Student: The target is an acyl carrier protein from Paenibacillus, or possibly one domain of it. Where does the nanobody sit on it?

Target: MEIDERIKPCITGIFRHRIEVDEQTNLLKVGVDSINFIRIVVALEEEFDIEIMDAAVKLDNFTSLPRIRSLIAGYLEQRGAGNE

Starting nanobody: QVQLVESGGGSVQAGGSLRLSCAASGYSDRIKLGGWFRQAPGKEREGVAALLERSSFTYYADSVKGRFTVSLDNAKNTVYLQMNSLKPEDTALYYCAAQVRTSGKKYGRETDFYWGQGTQVTVSA

The two are predicted to dock like this:
């Protein structure tokens, strides 16, 4: 819940129009593409103070809220444990 | 304080080539992510190409793959877009955009992401 509230603006902020993002939203259908998803990456890195691994910077990881949450959660967990 | 200045736009016949340049100034760090976007009259702005500096990975819209090449000259902090085999549908205002890490992380998602003013590319049939 708390992490989702921080993730959602990173997604919605790249669009000039309002979109709703929930567990079911297919981001490809709302306009995320092979270029603009990188803006989501930039926003997430800034919001969470992380550097997403280059291998993970691919469109497939940014097509839904659950996928983004899973990716971000891994980085936050590794701050106090091992690598993700 | 960061400024992005595009150049290299102009008019060209279909099948021709242009090279766009985007020079970054007014900052103390280098470009981390460089990209090009375009907007044709009556259309939404769309992503064209991007380059992630740390890996030199490049990303392209399907409509320009094989024709456009994005690159970065680290010594000049300049992002390039080589556009070959131009088509009338490539006609648009082209914007450079870049992420530069210049300060802390406490600001929003647009804190270190900057846009140029745009350069016009016109491709005649």
């Amino acid at each position: 819940m708390e992490i989702d509230e921080r993730i959602k603006p990173c997604i919605t902020g790249i669009f000039r129009h309002r979109i709703e993002v929930d567990e079911q939203t297919n981001l490809l259908k709302v306009g995320v593409d092979s270029i603009n998803f990188i803006r989501i990456v930039v926003a997430l890195e800034e919001e969470f103070d992380i550097e997403i691994m280059d291998a993970a910077v691919k469109l497939d990881n940014f097509t839904s809220l659950p996928r983004i949450r899973s990716l971000i959660a891994g980085y936050l967990e590794q701050r106090g444990a091992g690598n993700e | 304080q960061v400024q992005l200045v595009e150049s290299g736009g102009g008019s060209v016949q279909a099948g021709g080539s242009l090279r766009l340049s985007c020079a970054a100034s007014g900052y103390s760090d280098r470009i981390k992510l460089g990209g090009w976007f375009r907007q044709a009259p009556g259309k939404e702005r769309e992503g064209v190409a991007a380059l992630l500096e740390r890996s030199s990975f490049t990303y392209y819209a399907d409509s320009v793959k094989g024709r456009f090449t994005v690159s970065l000259d680290n010594a000049k902090n300049t992002v390039y877009l080589q556009m070959n085999s131009l088509k009338p549908e490539d006609t648009a205002l082209y914007y450079c955009a870049a992420q530069v890490r210049t300060s802390g992380k406490k600001y929003g998602r647009e804190t270190d992401f900057y846009w140029g003013q745009g350069t016009q590319v016109t491709v005649s049939a």

Tutor: It covers a helix bearing the target's hydrophobic Ile35, Ile38 and Val42, along with Arg39. Binder Leu33, Phe37, Tyr59 and Phe113 rest against these, while binder Arg54 forms salt bridges with the target's Glu45, Glu51 and Asp54. All structures and binding effects here are computed and would need checking by experiment.

Student: What happens with Gln99→Leu and Gly108→Ala in the binder's CDR3 loop?

Tutor: This candidate is predicted to bind more tightly and becomes the running best. Gln99 only grazes target Val42, and Gly108 target Glu46, whereas both replacements settle against Val42. Binder Tyr59 also gains target Ile35. Better burial of the hydrophobic valine is a likely reason, though neither change is isolated.

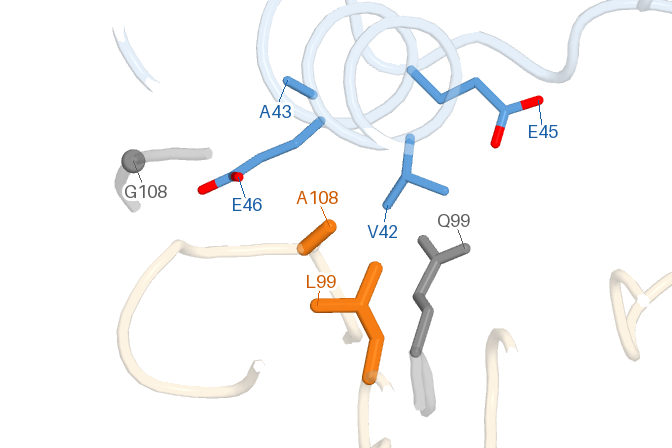
Gln99→Leu and Gly108→Ala, with old side chains gray, new ones orange, and target Val42, Ala43, Glu45 and Glu46 blue. In every panel, a dashed line is a polar contact in that particular model; the discussion ignores those that don't recur across predictions.

Student: What about Phe113→Leu, also in CDR3?

Tutor: It is predicted to be harmful, so Phe113 stays. The ring lies against target Arg39, and with leucine no reliable binding arrangement emerges. In this design, the broad aromatic face may support arginine better.

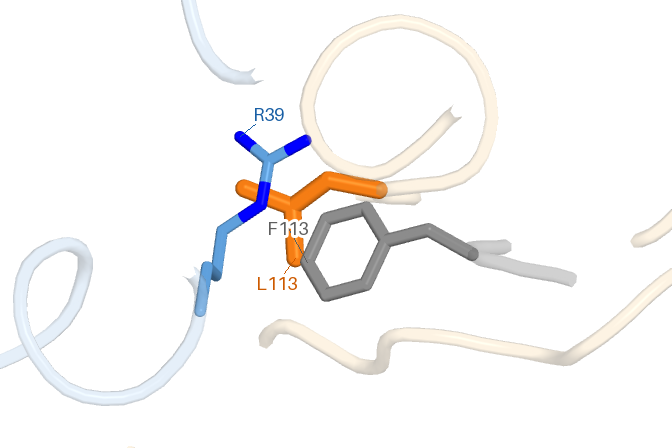
Phe113→Leu beside target Arg39.

Student: And reversing a charge in that loop with Glu110→Arg?

Tutor: The candidate is predicted to bind more weakly and is dropped. Glu110 touches target Gly13 and forms a salt bridge with target Arg39. The variant's placement is uncertain, but arginine there would plausibly turn attraction into repulsion.

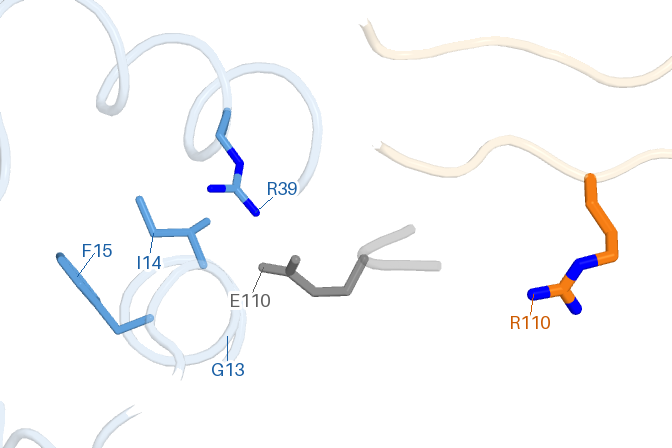
Glu110→Arg overlaid on the earlier pose, near target Gly13, Ile14, Phe15 and Arg39.

Student: How do Leu52→Ile, Ala108→Val and Phe113→Tyr fare together?

Tutor: They are predicted to be harmful, and the running best stands. The original residues meet target Ile38, Val42 and Arg39, respectively, while the candidate cannot be placed with confidence. Branching near the backbone or the added hydroxyl might disturb the fit.

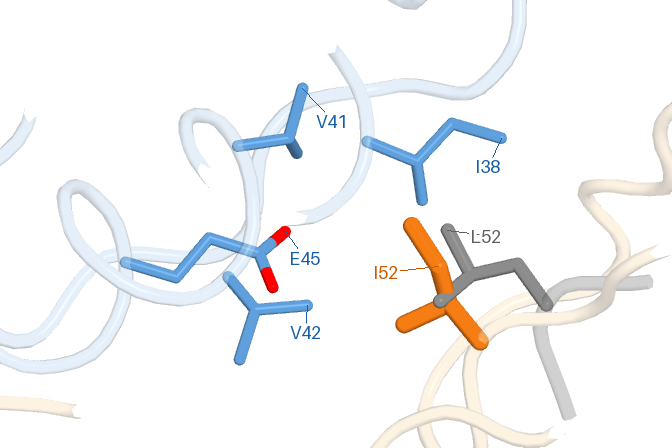
Leu52→Ile among target Ile38, Val41, Val42 and Glu45.

Student: What comes of Arg101→Lys, Tyr107→Gly and Thr111→Leu in CDR3?

Tutor: The set is predicted to be helpful and is carried forward. Of the old residues, only Tyr107 even brushes the target, at Glu46. Now Lys101 forms a salt bridge with that glutamate, Gly107 hydrogen-bonds to it backbone to backbone, and Leu111 covers target Val42, Ala43 and Glu46.

The binder shifts, its Lys106 pairing with target Asp49 while its Glu110 releases target Arg39. Hydrophobic cover bordered by complementary charge seems to suit this helix.

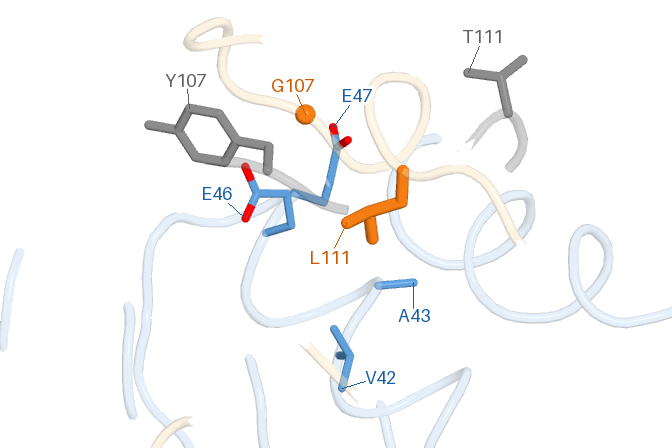
Tyr107→Gly and Thr111→Leu near target Val42, Ala43, Glu46 and Glu47, with the old binder overlaid on the new pose.

Student: Suppose we make Ala50→Asp, Arg54→Phe and Leu111→Val?

Tutor: That candidate is predicted to bind far more weakly and is set aside. It has no dependable pose. Phenylalanine cannot replace Arg54's salt bridges, aspartate would put charge near target Ile35 and Ile38, and valine has less reach than Leu111. Any of these could contribute.

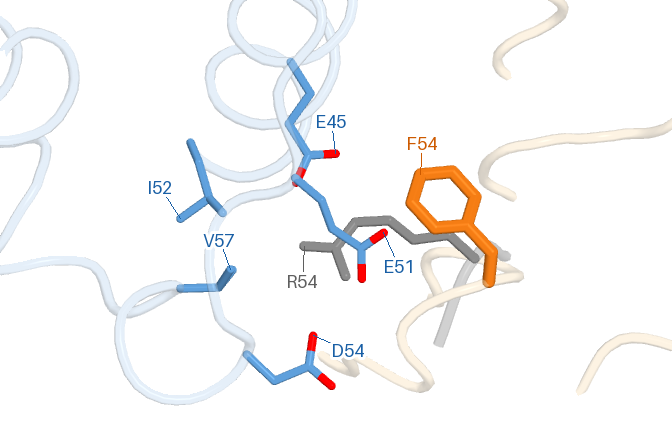
Arg54→Phe overlaid on the earlier pose, near target Glu45, Glu51, Ile52 and Asp54.

Student: What about Ser56→Gly, Glu110→Gly and Phe113→Leu?

Tutor: Together they are predicted to be helpful, giving a new running best. Positions 56 and 110 make no lasting contact before or after, and Leu113 only skims target Arg39, where phenylalanine rests fully. Elsewhere, binder Lys32 settles against target Glu46, and binder Arg54 switches its salt bridges from target Glu45 and Glu51 to Glu46 and Asp49.

These contacts don't clearly explain the gain. Still, a change that is unfavorable alone, like Phe113→Leu earlier, can be accommodated in another setting.

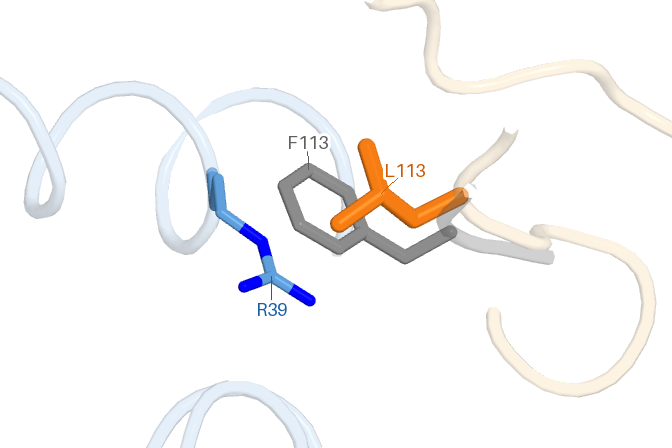
Phe113→Leu next to target Arg39.

Student: And Lys32→Tyr in CDR1, with Leu99→Gln?

Tutor: The pair is predicted to be harmful and isn't kept. Tyr32 touches target Val42 but trades lysine's salt bridge with target Glu46 for a hydrogen bond, although binder Arg30 picks up that pairing. Gln99 retains leucine's contacts with target Arg39 and Val42, yet its polar amide may suit the valine less.

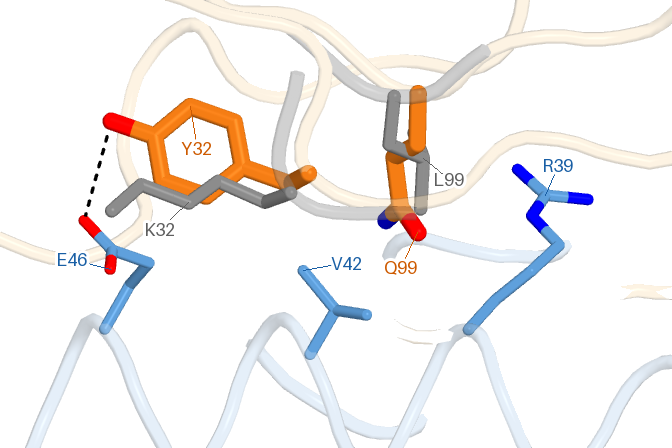
Lys32→Tyr and Leu99→Gln with target Arg39, Val42 and Glu46.

Student: What does Leu111→Tyr do alone?

Tutor: It is predicted to be very harmful, so leucine remains. Leu111 fits against target Val42, Ala43 and Glu46, whereas the tyrosine variant finds no convincing placement. The space probably cannot take a bulky ring with a polar tip.

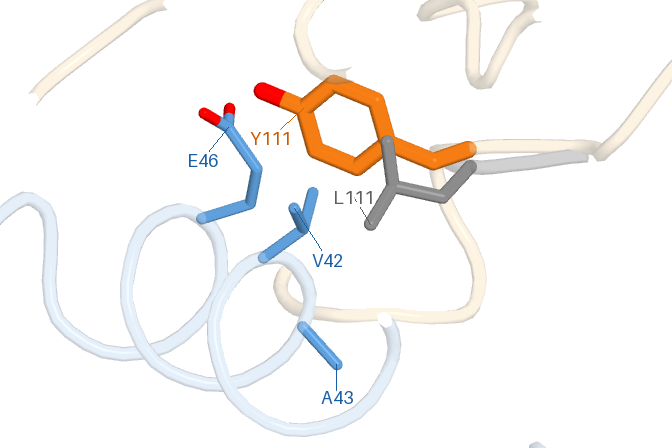
Leu111→Tyr overlaid on the earlier pose, against target Val42, Ala43 and Glu46.

Student: How about Ser55→Tyr in CDR2?

Tutor: With it, the nanobody is predicted to bind much more weakly, and serine stays. Ser55 sits against target Glu51, while tyrosine scarcely reaches target Asp54. Neighboring binder Arg54 loses its bridges to target Glu46 and Asp49, regaining one to Glu45. The larger side chain may displace the loop.

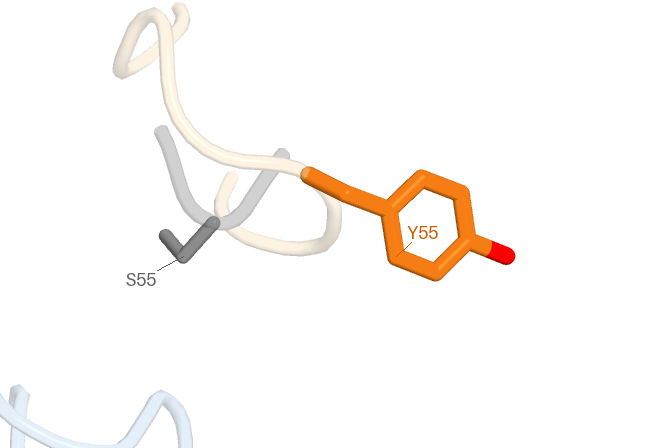
Ser55→Tyr with the old binder overlaid on the new pose and no target residue near enough to draw.

Student: What follows from Leu99→Asp and Leu111→Lys?

Tutor: They are predicted to be strongly harmful and are discarded. Both leucines touch target Val42, and without them the binding arrangement is uncertain. Burying charges against a hydrophobic patch likely costs too much, because they must shed water.

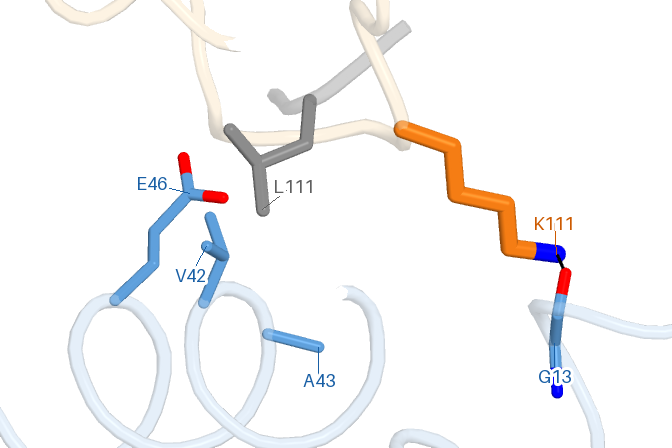
Leu111→Lys with target Gly13, Val42, Ala43 and Glu46.

Student: And Phe57→Tyr, Leu111→Asp and Leu113→Thr?

Tutor: This candidate is predicted to bind far more weakly, leaving the running best unchanged. Phe57 lies against target Ile38, Asp54 and Val57, while Leu113 hardly meets target Arg39. The new contacts can't be trusted, but every change adds polarity, and Asp111 could repel target Glu46.

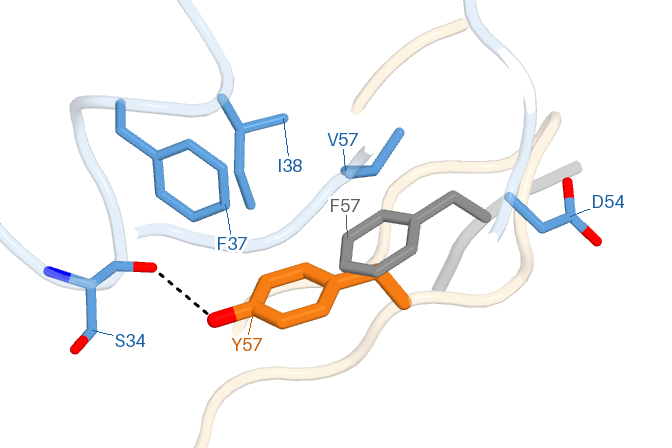
Phe57→Tyr among target Ser34, Phe37, Ile38, Asp54 and Val57.

Student: What if Leu111→Asp comes with Lys32→His and Leu33→Ser?

Tutor: That combination is also predicted to be very harmful and is dropped. No clear pose emerges. Histidine, mostly neutral, would probably lose Lys32's bridge to target Glu46, and serine would cover less of target Ile38, Arg39 and Val42 than Leu33 does. Their effects can't be separated from losing Leu111.

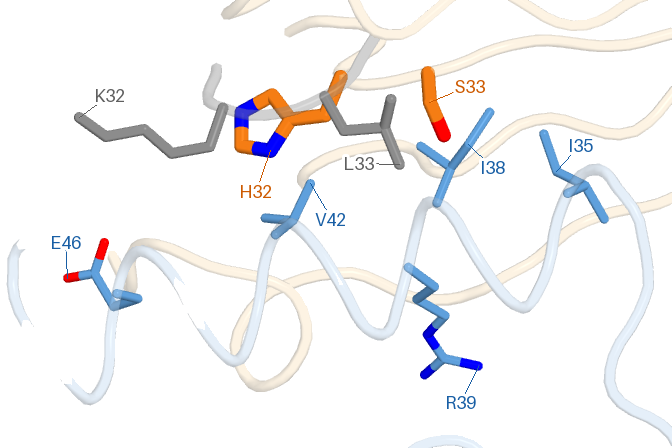
Leu33→Ser and Lys32→His near target Ile35, Ile38, Arg39, Val42 and Glu46.

Student: How do Lys32→Arg, Leu52→Ser and Arg54→Tyr turn out?

Tutor: The candidate is predicted to bind much more weakly and isn't adopted. Arg32 keeps the bridge to target Glu46 and adds Glu45. However, Ser52 gives up leucine's close fit with target Ile38, Val42 and Val57, and Tyr54 touches target Glu45 and Glu51 without any salt bridge. Those losses plausibly outweigh the gain.

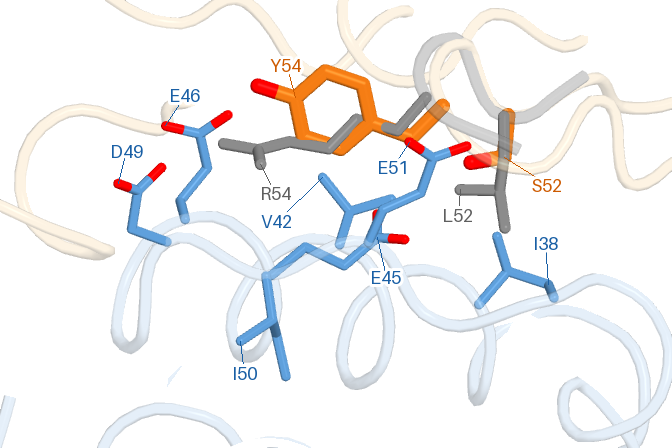
Arg54→Tyr and Leu52→Ser with target Ile38, Val42, Glu45, Glu46, Asp49 and Glu51.

Student: What about Gly34→Tyr in CDR1?

Tutor: It is predicted to be helpful and joins the running best. Neither residue makes steady contact with the target, so the effect appears indirect, perhaps through loop shape. Binder Lys32 now leans on target Val42, and binder Arg54 returns its salt bridges from target Glu46 and Asp49 to Glu45 and Glu51.

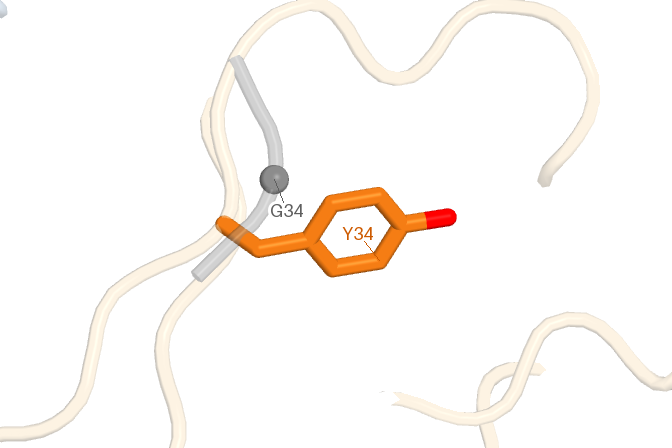
Gly34→Tyr, with no target residue near enough to draw.

Student: And Leu99→Gly with Lys101→Gln?

Tutor: These are predicted to be strongly harmful, so neither is kept. Glycine loses leucine's contact with target Val42, and Gln101 offers target Glu46 a hydrogen bond in place of a salt bridge. Binder Leu33 also leaves that valine, and binder Lys32 loses its bridge to that glutamate, suggesting the disruption spreads to CDR1.

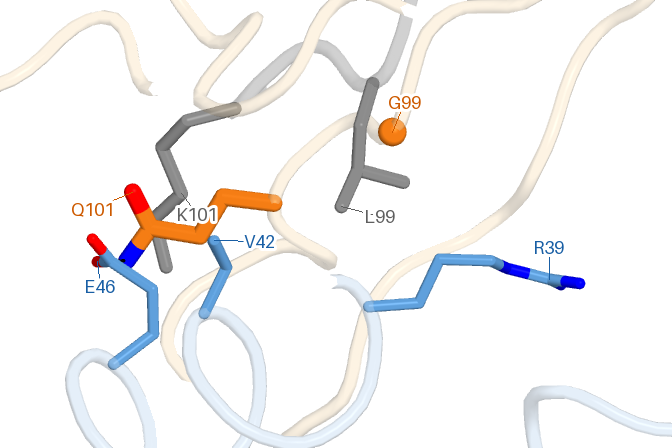
Lys101→Gln and Leu99→Gly beside target Arg39, Val42 and Glu46.

Student: What happens with Arg54→Leu, Lys101→Gln and Leu113→Gly?

Tutor: This candidate is predicted to bind far more weakly, and the running best holds. Leu54 loses arginine's bridges to target Glu45, Glu51 and Asp54 and its hydrogen bond to target Ile52's backbone. Gln101 merely brushes target Glu46, while position 113 stays marginal. Lost charge pairing probably outweighs new contacts elsewhere, such as binder Phe37 against target Ile35.

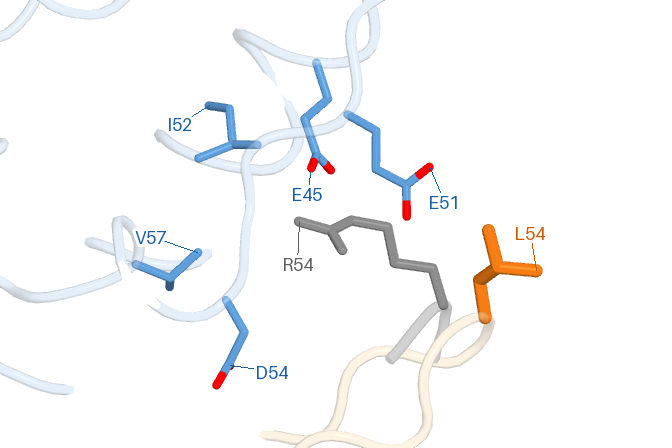
Arg54→Leu near target Glu45, Glu51, Ile52, Asp54 and Val57.

Student: Which design is best overall?

Tutor: The candidate that adds Gly34→Tyr. It also carries Ser56→Gly, Gln99→Leu, Arg101→Lys, Tyr107→Gly, Gly108→Ala, Glu110→Gly, Thr111→Leu and Phe113→Leu. It is predicted to bind far more tightly than the start, with a confidently modelled interface.

Its sequence: QVQLVESGGGSVQAGGSLRLSCAASGYSDRIKLYGWFRQAPGKEREGVAALLERSGFTYYADSVKGRFTVSLDNAKNTVYLQMNSLKPEDTALYYCAALVKTSGKKGARGLDLYWGQGTQVTVSA

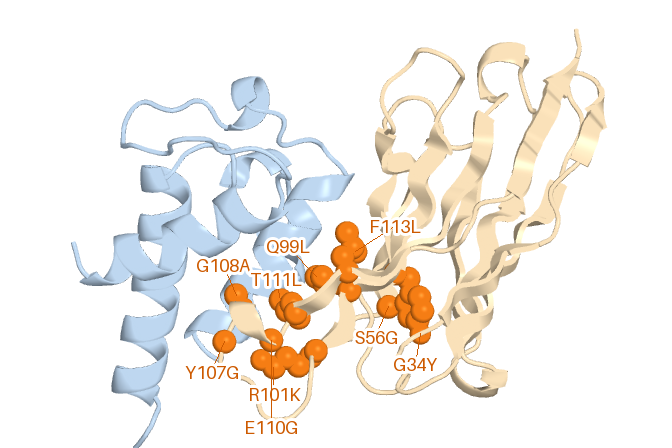
The whole final complex, with the target pale blue, the binder pale orange and side chains that differ from the start as orange spheres.

Student: So what does this target want from a binder?

Tutor: The predictions favor hydrophobic cover over target Ile38, Val42 and Ala43, supplied by binder Leu33, Leu99, Leu111 and the small Ala108. The binder's aromatic Phe57 and Tyr59 extend the contact to target Asp54 and Val57. Along the acidic border they favor positive side chains: binder Arg54 for target Glu45, Glu51 and Asp54, and binder Lys32 and Lys101 for target Glu46. Binder Tyr34 seems to help indirectly.

They disfavor tyrosine at binder positions 55 and 111. They also disfavor putting charged or polar residues in place of the leucines around target Val42, or removing the binder's positive charge at 54 and 101, though those lessons rest on combined changes.